# Shaping a minibinder for a DUF5642 protein

Our target is the DUF5642 domain-containing protein from Mycolicibacterium.

Target sequence: MDATEQSLRRPEALTRGATVIPANCANPAERDSDASPPAGAVLDSLAATTQDRLLEVTALVSPEPIPVRDSPPHCDAVVFYRAGVIQGFTGPVELPPLPDGVVVKSSQAVRVRYTITDGTGPSTETVRYVYRALLDDLHSVTVTFTGRLNPGPRDDIDPTPANDLFTRALATLRTP

Starting binder: MDDILEYLDMERLQEVILNMAARGWRLIDFYRDGDDAVLEFARPDDDNPDGIEKLKIRLPLKR

Predicted structure:
């Protein structure tokens, strides 16, 4: 698997052991419940992919209340760095409006920009939007939309597919 | 190939991020542009509740 393919799949795990700035903040691997779901949790995922994009929705059903972590001040945006592996940035973005009548216990929307580096070939710069909602103590929904960027000055991807999928998923899962 | 953070003063980066946060600025992006690292910040516009104020700070990468 080349660095380009790996950049789309599971970048958060690569940050394990990374330097984080500010220093008191959790790294992305520790923030992502997909890397450490509650014991006995059941995950159901659907994904769509093209050459340069990956869109995925994951529903999680937990037998135990899903913990809501407090974040220390000034840790909602961090820079992360693991030499020879990955470097990047994660920070909050606006969550799309919730569907009418949908109430969630908590929600979070972040954007990750990262480069995977192996020291031997061209670096791959990638953007990933992660939208997560805790529907109640036992159920969560996560949508991720990941895209490779063209080389050159900073670019981005349009989060509309993630917005639409997140809204649709919430409307569906909250409707009997 | 270039790890931007091998060429950047990490203590200065942390200092800038925390100082800006203390003034109400949220870091919204971080990337390399030429010989600089660029930090983009945002905060709510005091005069427009729907508006966002943005600011860029550039930190030189090493010599």
């Amino acid at each position: 698997m080349d660095a380009t393919e790996q950049s789309l799949r599971r970048p958060e795990a690569l940050t394990r052991g990374a330097t984080v700035i500010p220093a008191n903040c959790a790294n992305p691997a520790e923030r992502d419940s997909d890397a450490s779901p509650p014991a006995g949790a059941v995950l159901d995922s659907l994904a769509a992919t093209t050459q340069d994009r990956l869109l995925e929705v994951t529903a999680l059903v937990s037998p135990e209340p899903i913990p809501v972590r407090d974040s220390p001040p000034h840790c909602d945006a961090v820079v992360f760095y693991r030499a020879g592996v990955i470097q990047g940035f994660t920070g909050p973005v606006e969550l799309p409006p919730l569907p009418d009548g949908v109430v969630v216990k908590s929600s979070q929307a972040v954007r990750v920009r990262y480069t995977i580096t192996d020291g031997t070939g061209p670096s791959t710069e990638t953007v990933r939007y992660v939208y997560r909602a805790l529907l109640d103590d036992l159920h969560s929904v996560t949508v991720t939309f990941t895209g490779r960027l063209n080389p050159g000055p900073r670019d981005d991807i349009d989060p509309t597919p993630a917005n639409d999928l997140f809204t649709r998923a919430l409307a569906t899962l909250r409707t009997p | 190939m270039d790890d931007i953070l091998e060429y950047l003063d990490m203590e200065r980066l942390q200092e800038v991020i925390l100082n800006m946060a203390a003034r109400g600025w949220r870091l919204i992006d971080f990337y390399r542009d030429g010989d600089d690292a660029v930090l983009e910040f945002a905060r709510p516009d005091d005069d427009n509740p729907d508006g966002i104020e943005k600011l860029k700070i550039r930190l030189p990468l090493k010599r």

Every structure and outcome we discuss is computed, with binding judged from predicted complexes rather than from measurements.

## Design 1

Let's begin with four swaps in the binder: Asp3Glu, Glu6Gln, Met10Glu and Ile17Val. Together they score below the starting design. Originally, binder residues 3, 6 and 10 all lie against the target's Tyr81, and Ile17 rests on its Pro22. The variant cannot be placed reliably, so we can only suspect that a charge at position 10 is a poor substitute for greasy methionine.

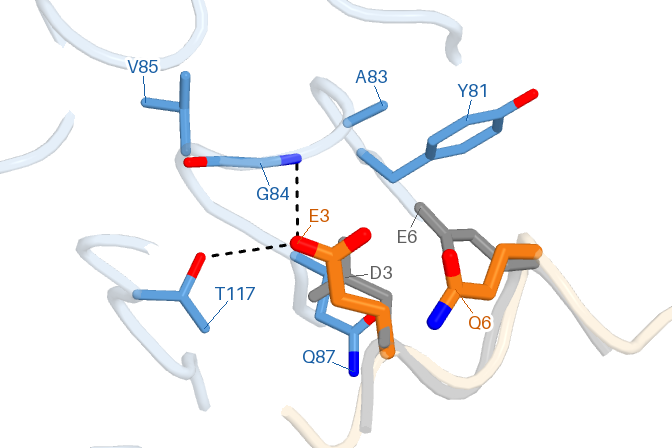
Asp3Glu and Glu6Gln near target Tyr81, Gly84 and Thr117, with old side chains gray, new ones orange and target residues blue. Only one of the repeated predictions is pictured each time, with dashes for its possible hydrogen bonds; only those that persist from model to model count as bonds in the text.

## Design 2

Back at the start, we take Asp3Glu, Leu5Val, Glu6Gln and Arg26Leu. This also scores below the original, with no dependable binding geometry. Notice the binder's Leu5, a loop residue nestled against target Val79, Tyr81 and Gln87. Valine is shorter and branches nearer the backbone, so it may fit there less well.

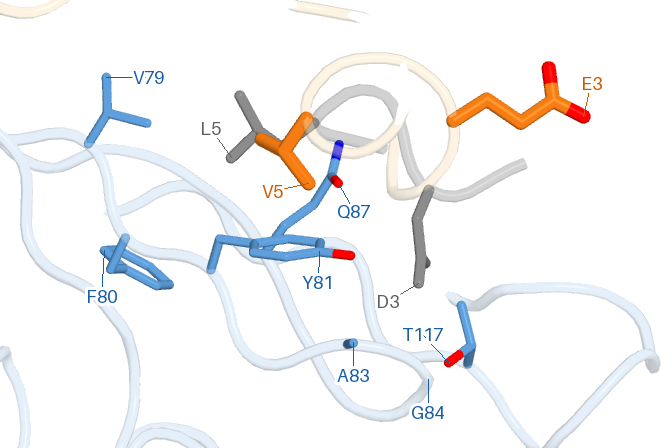
Leu5Val and Asp3Glu beside target Val79, Tyr81, Gln87 and Thr117.

## Design 3

What about Leu5Trp, Gln14Glu, Leu27Glu and Tyr31Asp? The result falls below the start, and its position on the target is uncertain. Tryptophan may be too bulky at position 5, while glutamate puts a charge where the binder's Leu27 met the ring of target Phe89.

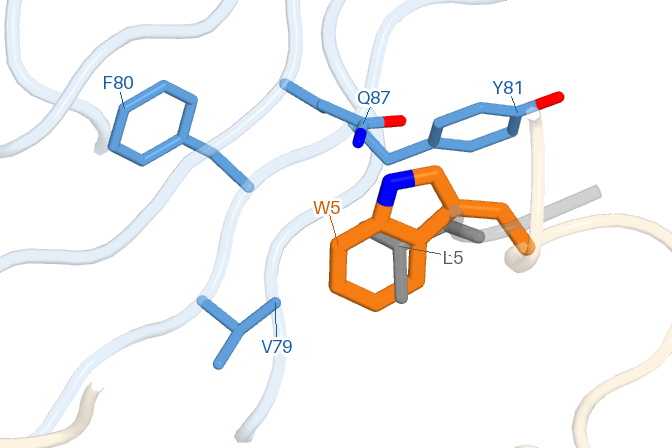
Leu5Trp among target Val79, Tyr81 and Gln87.

## Design 4

Next come Glu6Asp, Leu13Ala, Ala22Ser and Asp29Gln, which score below the start. Alanine removes most of a helix side chain that covered target Ile21 and Val79. Glutamine cannot keep Asp29's salt bridges to target Arg111, Arg113 and Arg154. Without a trustworthy complex, we cannot tell what matters most.

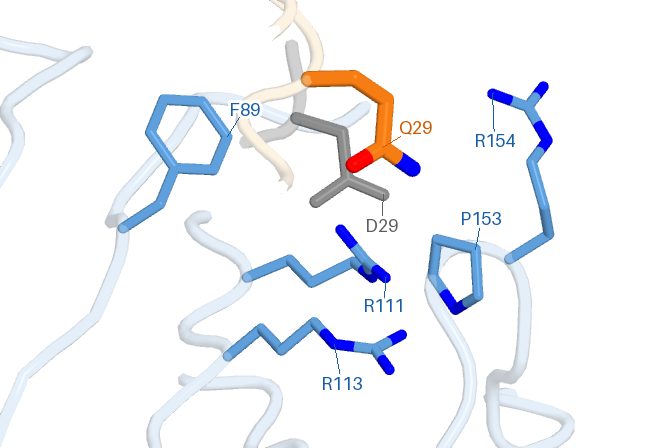
Asp29Gln with target Arg111, Arg113 and Arg154.

## Design 5

Now consider Asp3Leu, Met10Tyr, Gln14Glu and Ala21Asn. This set scores above the start and becomes the best design so far.

In the binder's loop, Leu3 gives up aspartate's hydrogen bonds to target Gly84 and Thr117 and leans on Thr115 instead. Along the helix, Tyr10 keeps contact with target Tyr81 but not Ile21, Glu14 preserves the hydrogen bond to the backbone of target Ala23, and Asn21 stays against target His74. Perhaps a nonpolar residue 3 better suits the target's strands, but the four swaps share the credit.

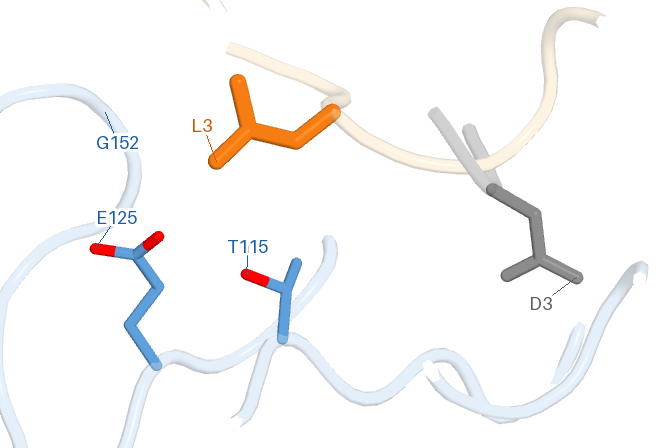
Asp3Leu near target Thr115 and Glu125, with the old binder laid onto the new pose.

## Design 6

On that new background we make Glu14Lys, Asn21Thr, Arg26Ile and Asp29Glu. They land far below Design 5, without a credible placement. Lysine reverses the charge of a residue lying against target Ile21 and Pro22, and the longer acid at 29 could disturb the pairing with target Arg111 and Arg113.

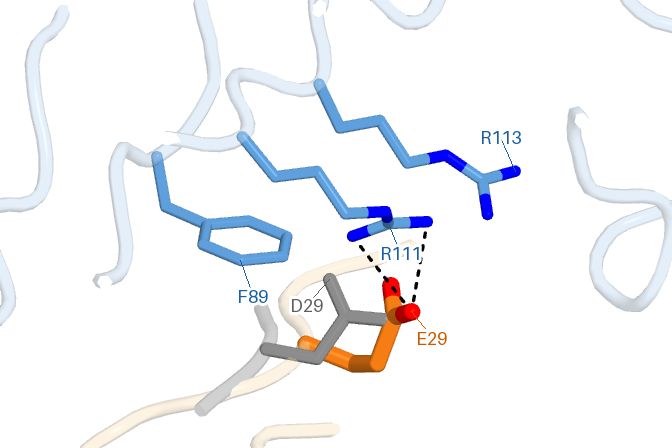
Asp29Glu beside target Phe89, Arg111 and Arg113.

## Design 7

With Tyr10Asp, Glu14Tyr, Leu27Met and Tyr31Arg, the binder scores far below Design 5. The predicted complex is too uncertain to read. Plausibly, aspartate cannot replace Tyr10's ring against target Tyr81, and tyrosine at 14 cannot reproduce the hydrogen bond to target Ala23.

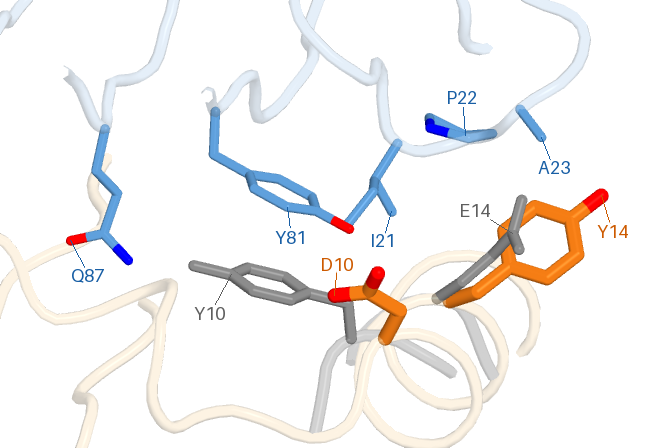
Glu14Tyr and Tyr10Asp, superimposed on the earlier pose, with target Ile21, Pro22, Ala23 and Tyr81.

## Design 8

Here is a single swap, Leu3Val. It scores about level with Design 5, so we keep leucine. Where Leu3 pressed on target Thr115, valine only grazes target Thr117. Apparently that leucine contact contributes little at this stage.

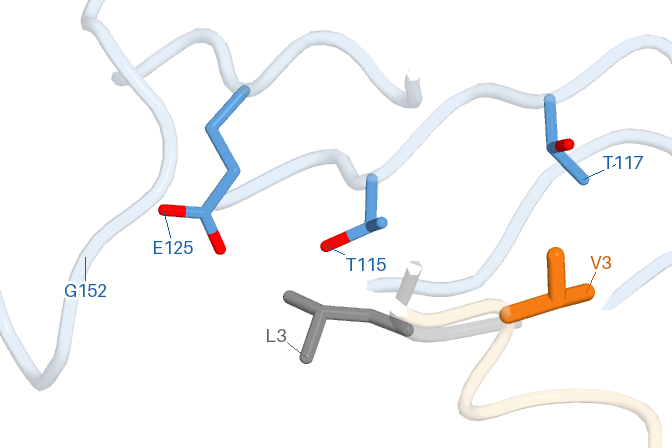
Leu3Val near target Thr115 and Thr117.

## Design 9

Take Ile4Tyr, Leu13Lys, Leu18Arg and Ile28Met. This combination comes in far below Design 5 and finds no convincing position. The binder's Leu13 and Leu18 covered target Ile21 and Pro22, respectively. Those nonpolar partners offer nothing to offset burying a charge, which may explain the drop.

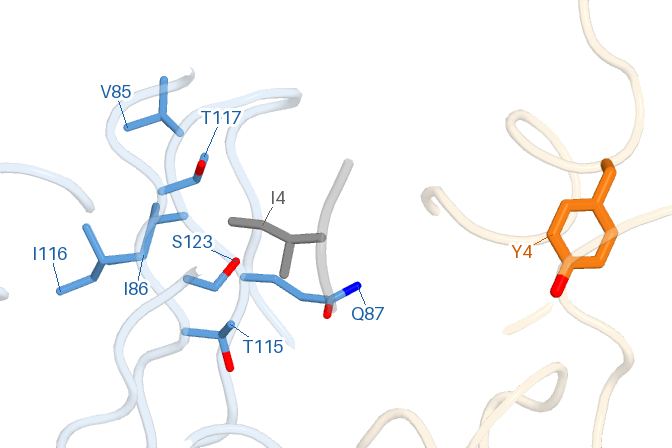
Ile4Tyr, overlaid on the earlier pose, near target Val85, Ile86 and Gln87.

## Design 10

How do Ile4Val, Glu14Pro, Leu18Lys and Tyr31Lys fare? They score far below Design 5, leaving no reliable contacts to inspect. Proline lacks the backbone hydrogen a helix needs, so it may distort the stretch facing target Ile21, Pro22 and Ala23. Position 18 also takes on a charge again.

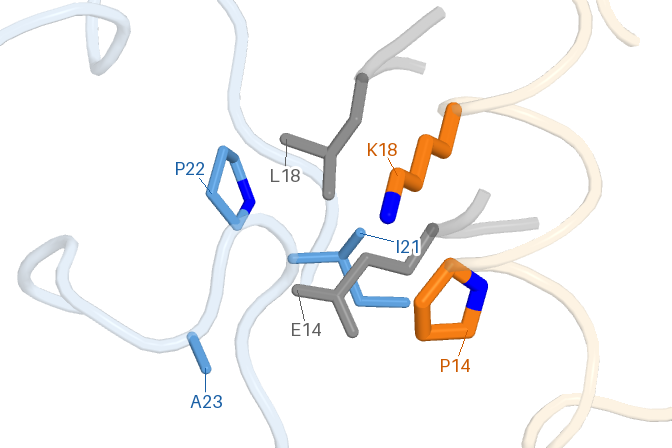
Glu14Pro and Leu18Lys with target Ile21, Pro22 and Ala23.

## Design 11

We turn to the binder's first strand with Phe30Leu. It scores far above Design 5, and we carry it forward.

Phenylalanine touched target Val79 and Phe89, whereas leucine touches only Phe89. But look elsewhere: binder Leu5 gains contact with target Val79 and Gln87, and binder Ile17 reaches target Ala77. The smaller side chain probably lets its neighbors settle closer. This one swap earns the gain, even though binder Asp29 loses its salt bridge to target Arg111.

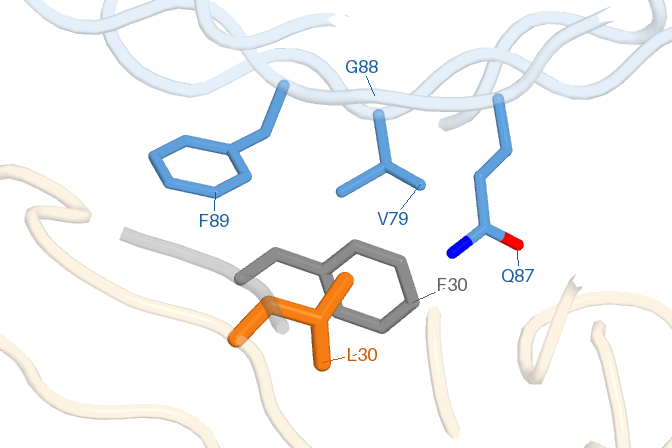
Phe30Leu beside target Val79, Gln87 and Phe89.

## Design 12

Adding Met1His, Asn21Leu, Gly24Asp and Leu27Met puts us below Design 11. There, Asn21 hydrogen-bonds to the target backbone at His74 and Ala77. A leucine side chain cannot do that, and it rests on target Pro22 instead. The binder shifts, and although Met27 adds contacts, Leu3 leaves target Tyr81, Ile86 and Gln87. The losses seem to outweigh the gains.

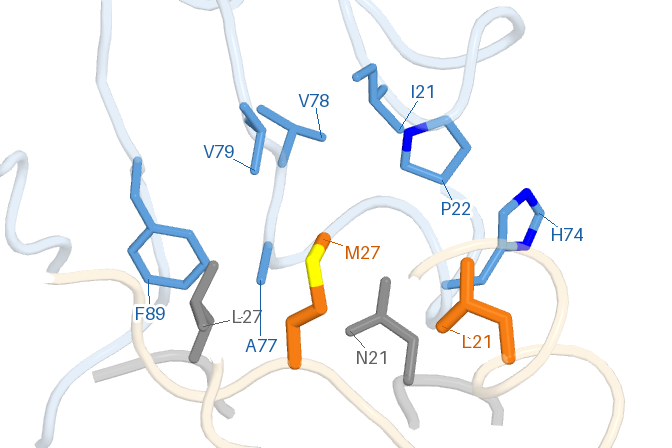
Leu27Met and Asn21Leu with target Pro22, His74, Ala77 and Phe89.

## Design 13

Again from Design 11, we make Glu6Met, Leu27Met, Asp29Ile and Tyr31Asp. The result scores above it and is now the best design so far.

Met6 stays against target Tyr81 without glutamate's hydrogen bond, and Met27 reaches target Val79 as well as Phe89. Ile29 trades a salt bridge with target Arg113 for packing against Pro153 and Arg154. Asp31 meets target Pro153 where tyrosine met Arg154, and that arginine now pairs with binder Glu40. Broader nonpolar contact may help, though no swap is isolated.

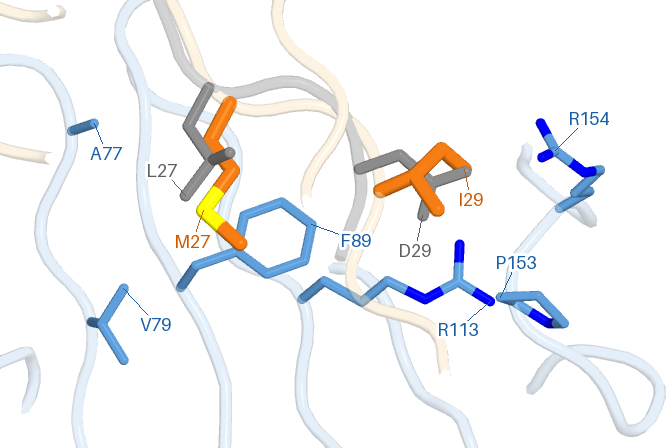
Asp29Ile and Leu27Met among target Val79, Phe89, Arg113, Pro153 and Arg154.

## Design 14

Our next swaps are Leu3Phe, Leu5Lys, Tyr10Asn and Leu13Phe. They score far below Design 13. By now Leu3 fits among target Tyr81, Gly84 through Gln87, Thr115 and Thr117, but phenylalanine merely brushes Gln87. Lys5 retains only target Tyr81, and Asn10 loses target Thr19 and Ile21. Although Phe13 adds target Val79, the binder shifts and its loop loses backbone hydrogen bonds, suggesting that the loop is an anchor.

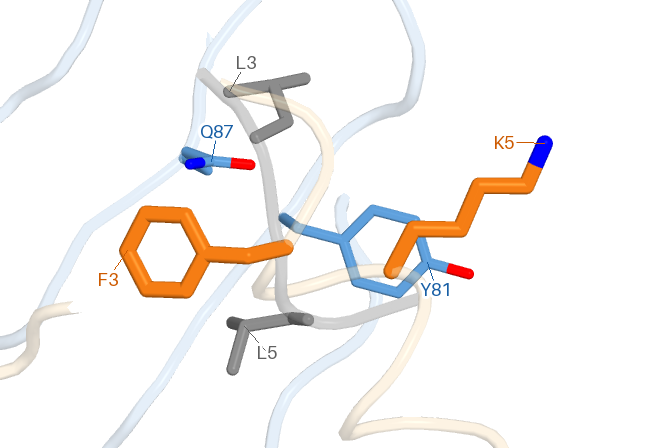
Leu3Phe and Leu5Lys near target Tyr81 and Gln87, with the old binder laid onto the new pose.

## Design 15

Suppose we make Leu3His, Ile17Val, Arg26Lys and Glu40Gln. We end up far below Design 13. Histidine gains a hydrogen bond to the backbone of target Thr115 but loses Tyr81, Gly84 and Thr117. Val17 no longer reaches target Val79, and Gln40 forfeits the salt bridge to target Arg154. Modest chemical changes may be adding up.

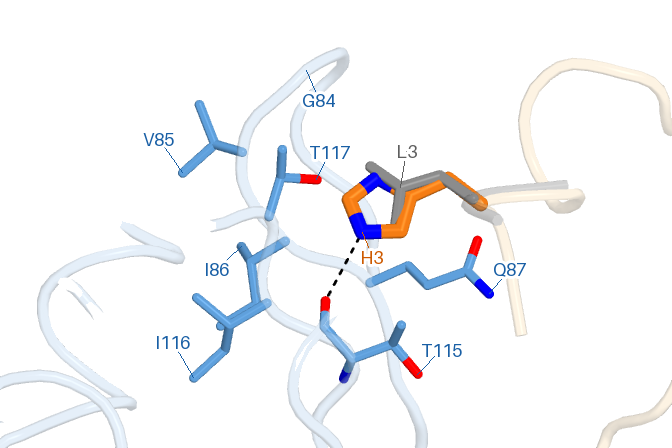
Leu3His with target Val85, Ile86, Gln87 and Thr115.

## Design 16

Met1His, Leu5Ile, Asn21His and Arg26Glu together score far below Design 13. No dependable arrangement emerges, so we reason from the old contacts. Isoleucine branches differently from Leu5, and histidine may not match Asn21's geometry against the target backbone at His74 and Ala77.

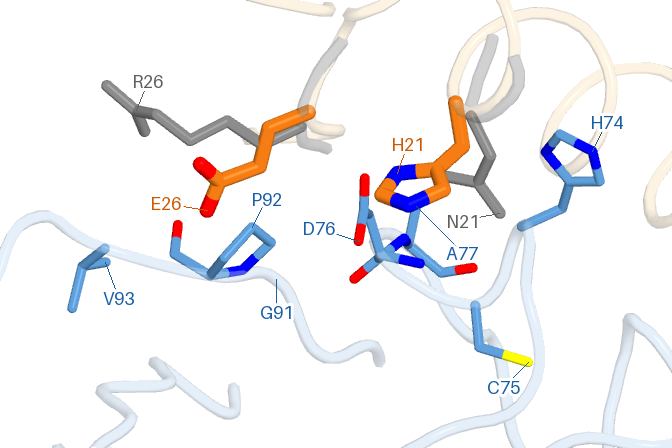
Asn21His and Arg26Glu, superimposed on the earlier pose, near target His74, Ala77 and Pro92.

## Design 17

Now we try Met1Gln, Leu5Ser, Asn21Leu and Leu30Asn. The variant sits far below Design 13, with its placement unresolved. Polar residues replace the leucines facing target Val79 and Phe89, while leucine replaces a hydrogen-bonding asparagine. The chemistry looks mismatched in both directions.

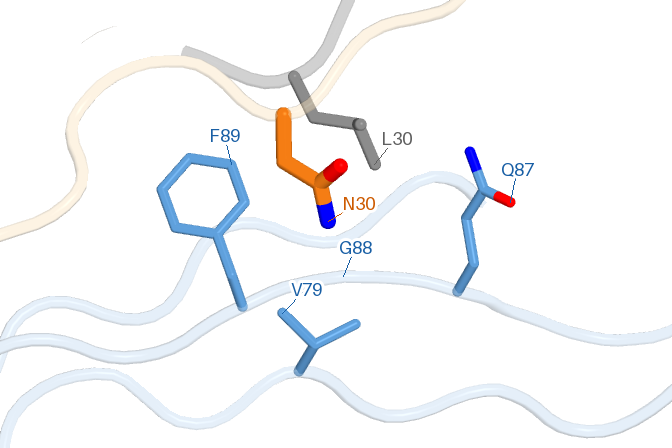
Leu30Asn, overlaid on the earlier pose, beside target Val79 and Phe89.

## What this target wants

The overall best is Design 13, which scores far above the start and has a confidently predicted interface. It carries Asp3Leu, Glu6Met, Met10Tyr, Gln14Glu, Ala21Asn, Leu27Met, Asp29Ile, Phe30Leu and Tyr31Asp.

Final binder: MDLILMYLDYERLEEVILNMNARGWRMIILDRDGDDAVLEFARPDDDNPDGIEKLKIRLPLKR

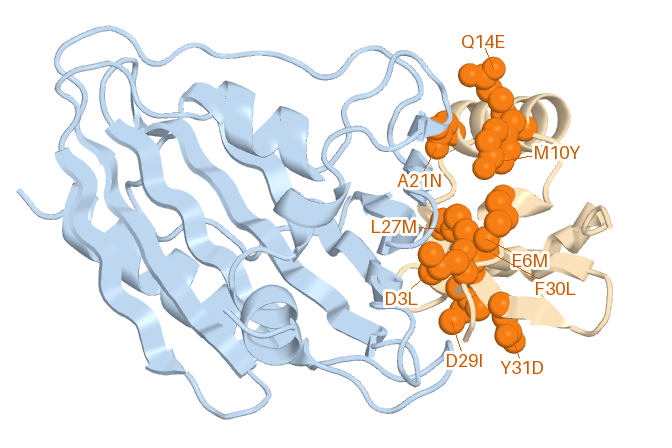
The whole final complex, with the target pale blue, the binder pale orange and side chains that differ from the start as orange spheres.

So what should you take away? The predictions favor a nonpolar binder loop, with Leu3, Leu5 and Met6 around target Tyr81, and backbone hydrogen bonds from residues 4 and 5 to target Gln87.

On the helix, they favor Tyr10, Leu13, Ile17 and Leu18 covering the target's Ile21 and Pro22, while binder Glu14 and Asn21 hydrogen-bond to the target backbone. On the strands, they favor Met27 and Leu30 against target Phe89, with binder Ile29 and an acidic Glu40 meeting target Arg154.

The clearest thing to avoid is phenylalanine at binder position 30. Designs also score lower when they replace Leu5 or Asn21, shorten Ile17, or put charges at positions 10, 13 or 18. Those swaps always come with others, so treat them as cautions about predicted binding.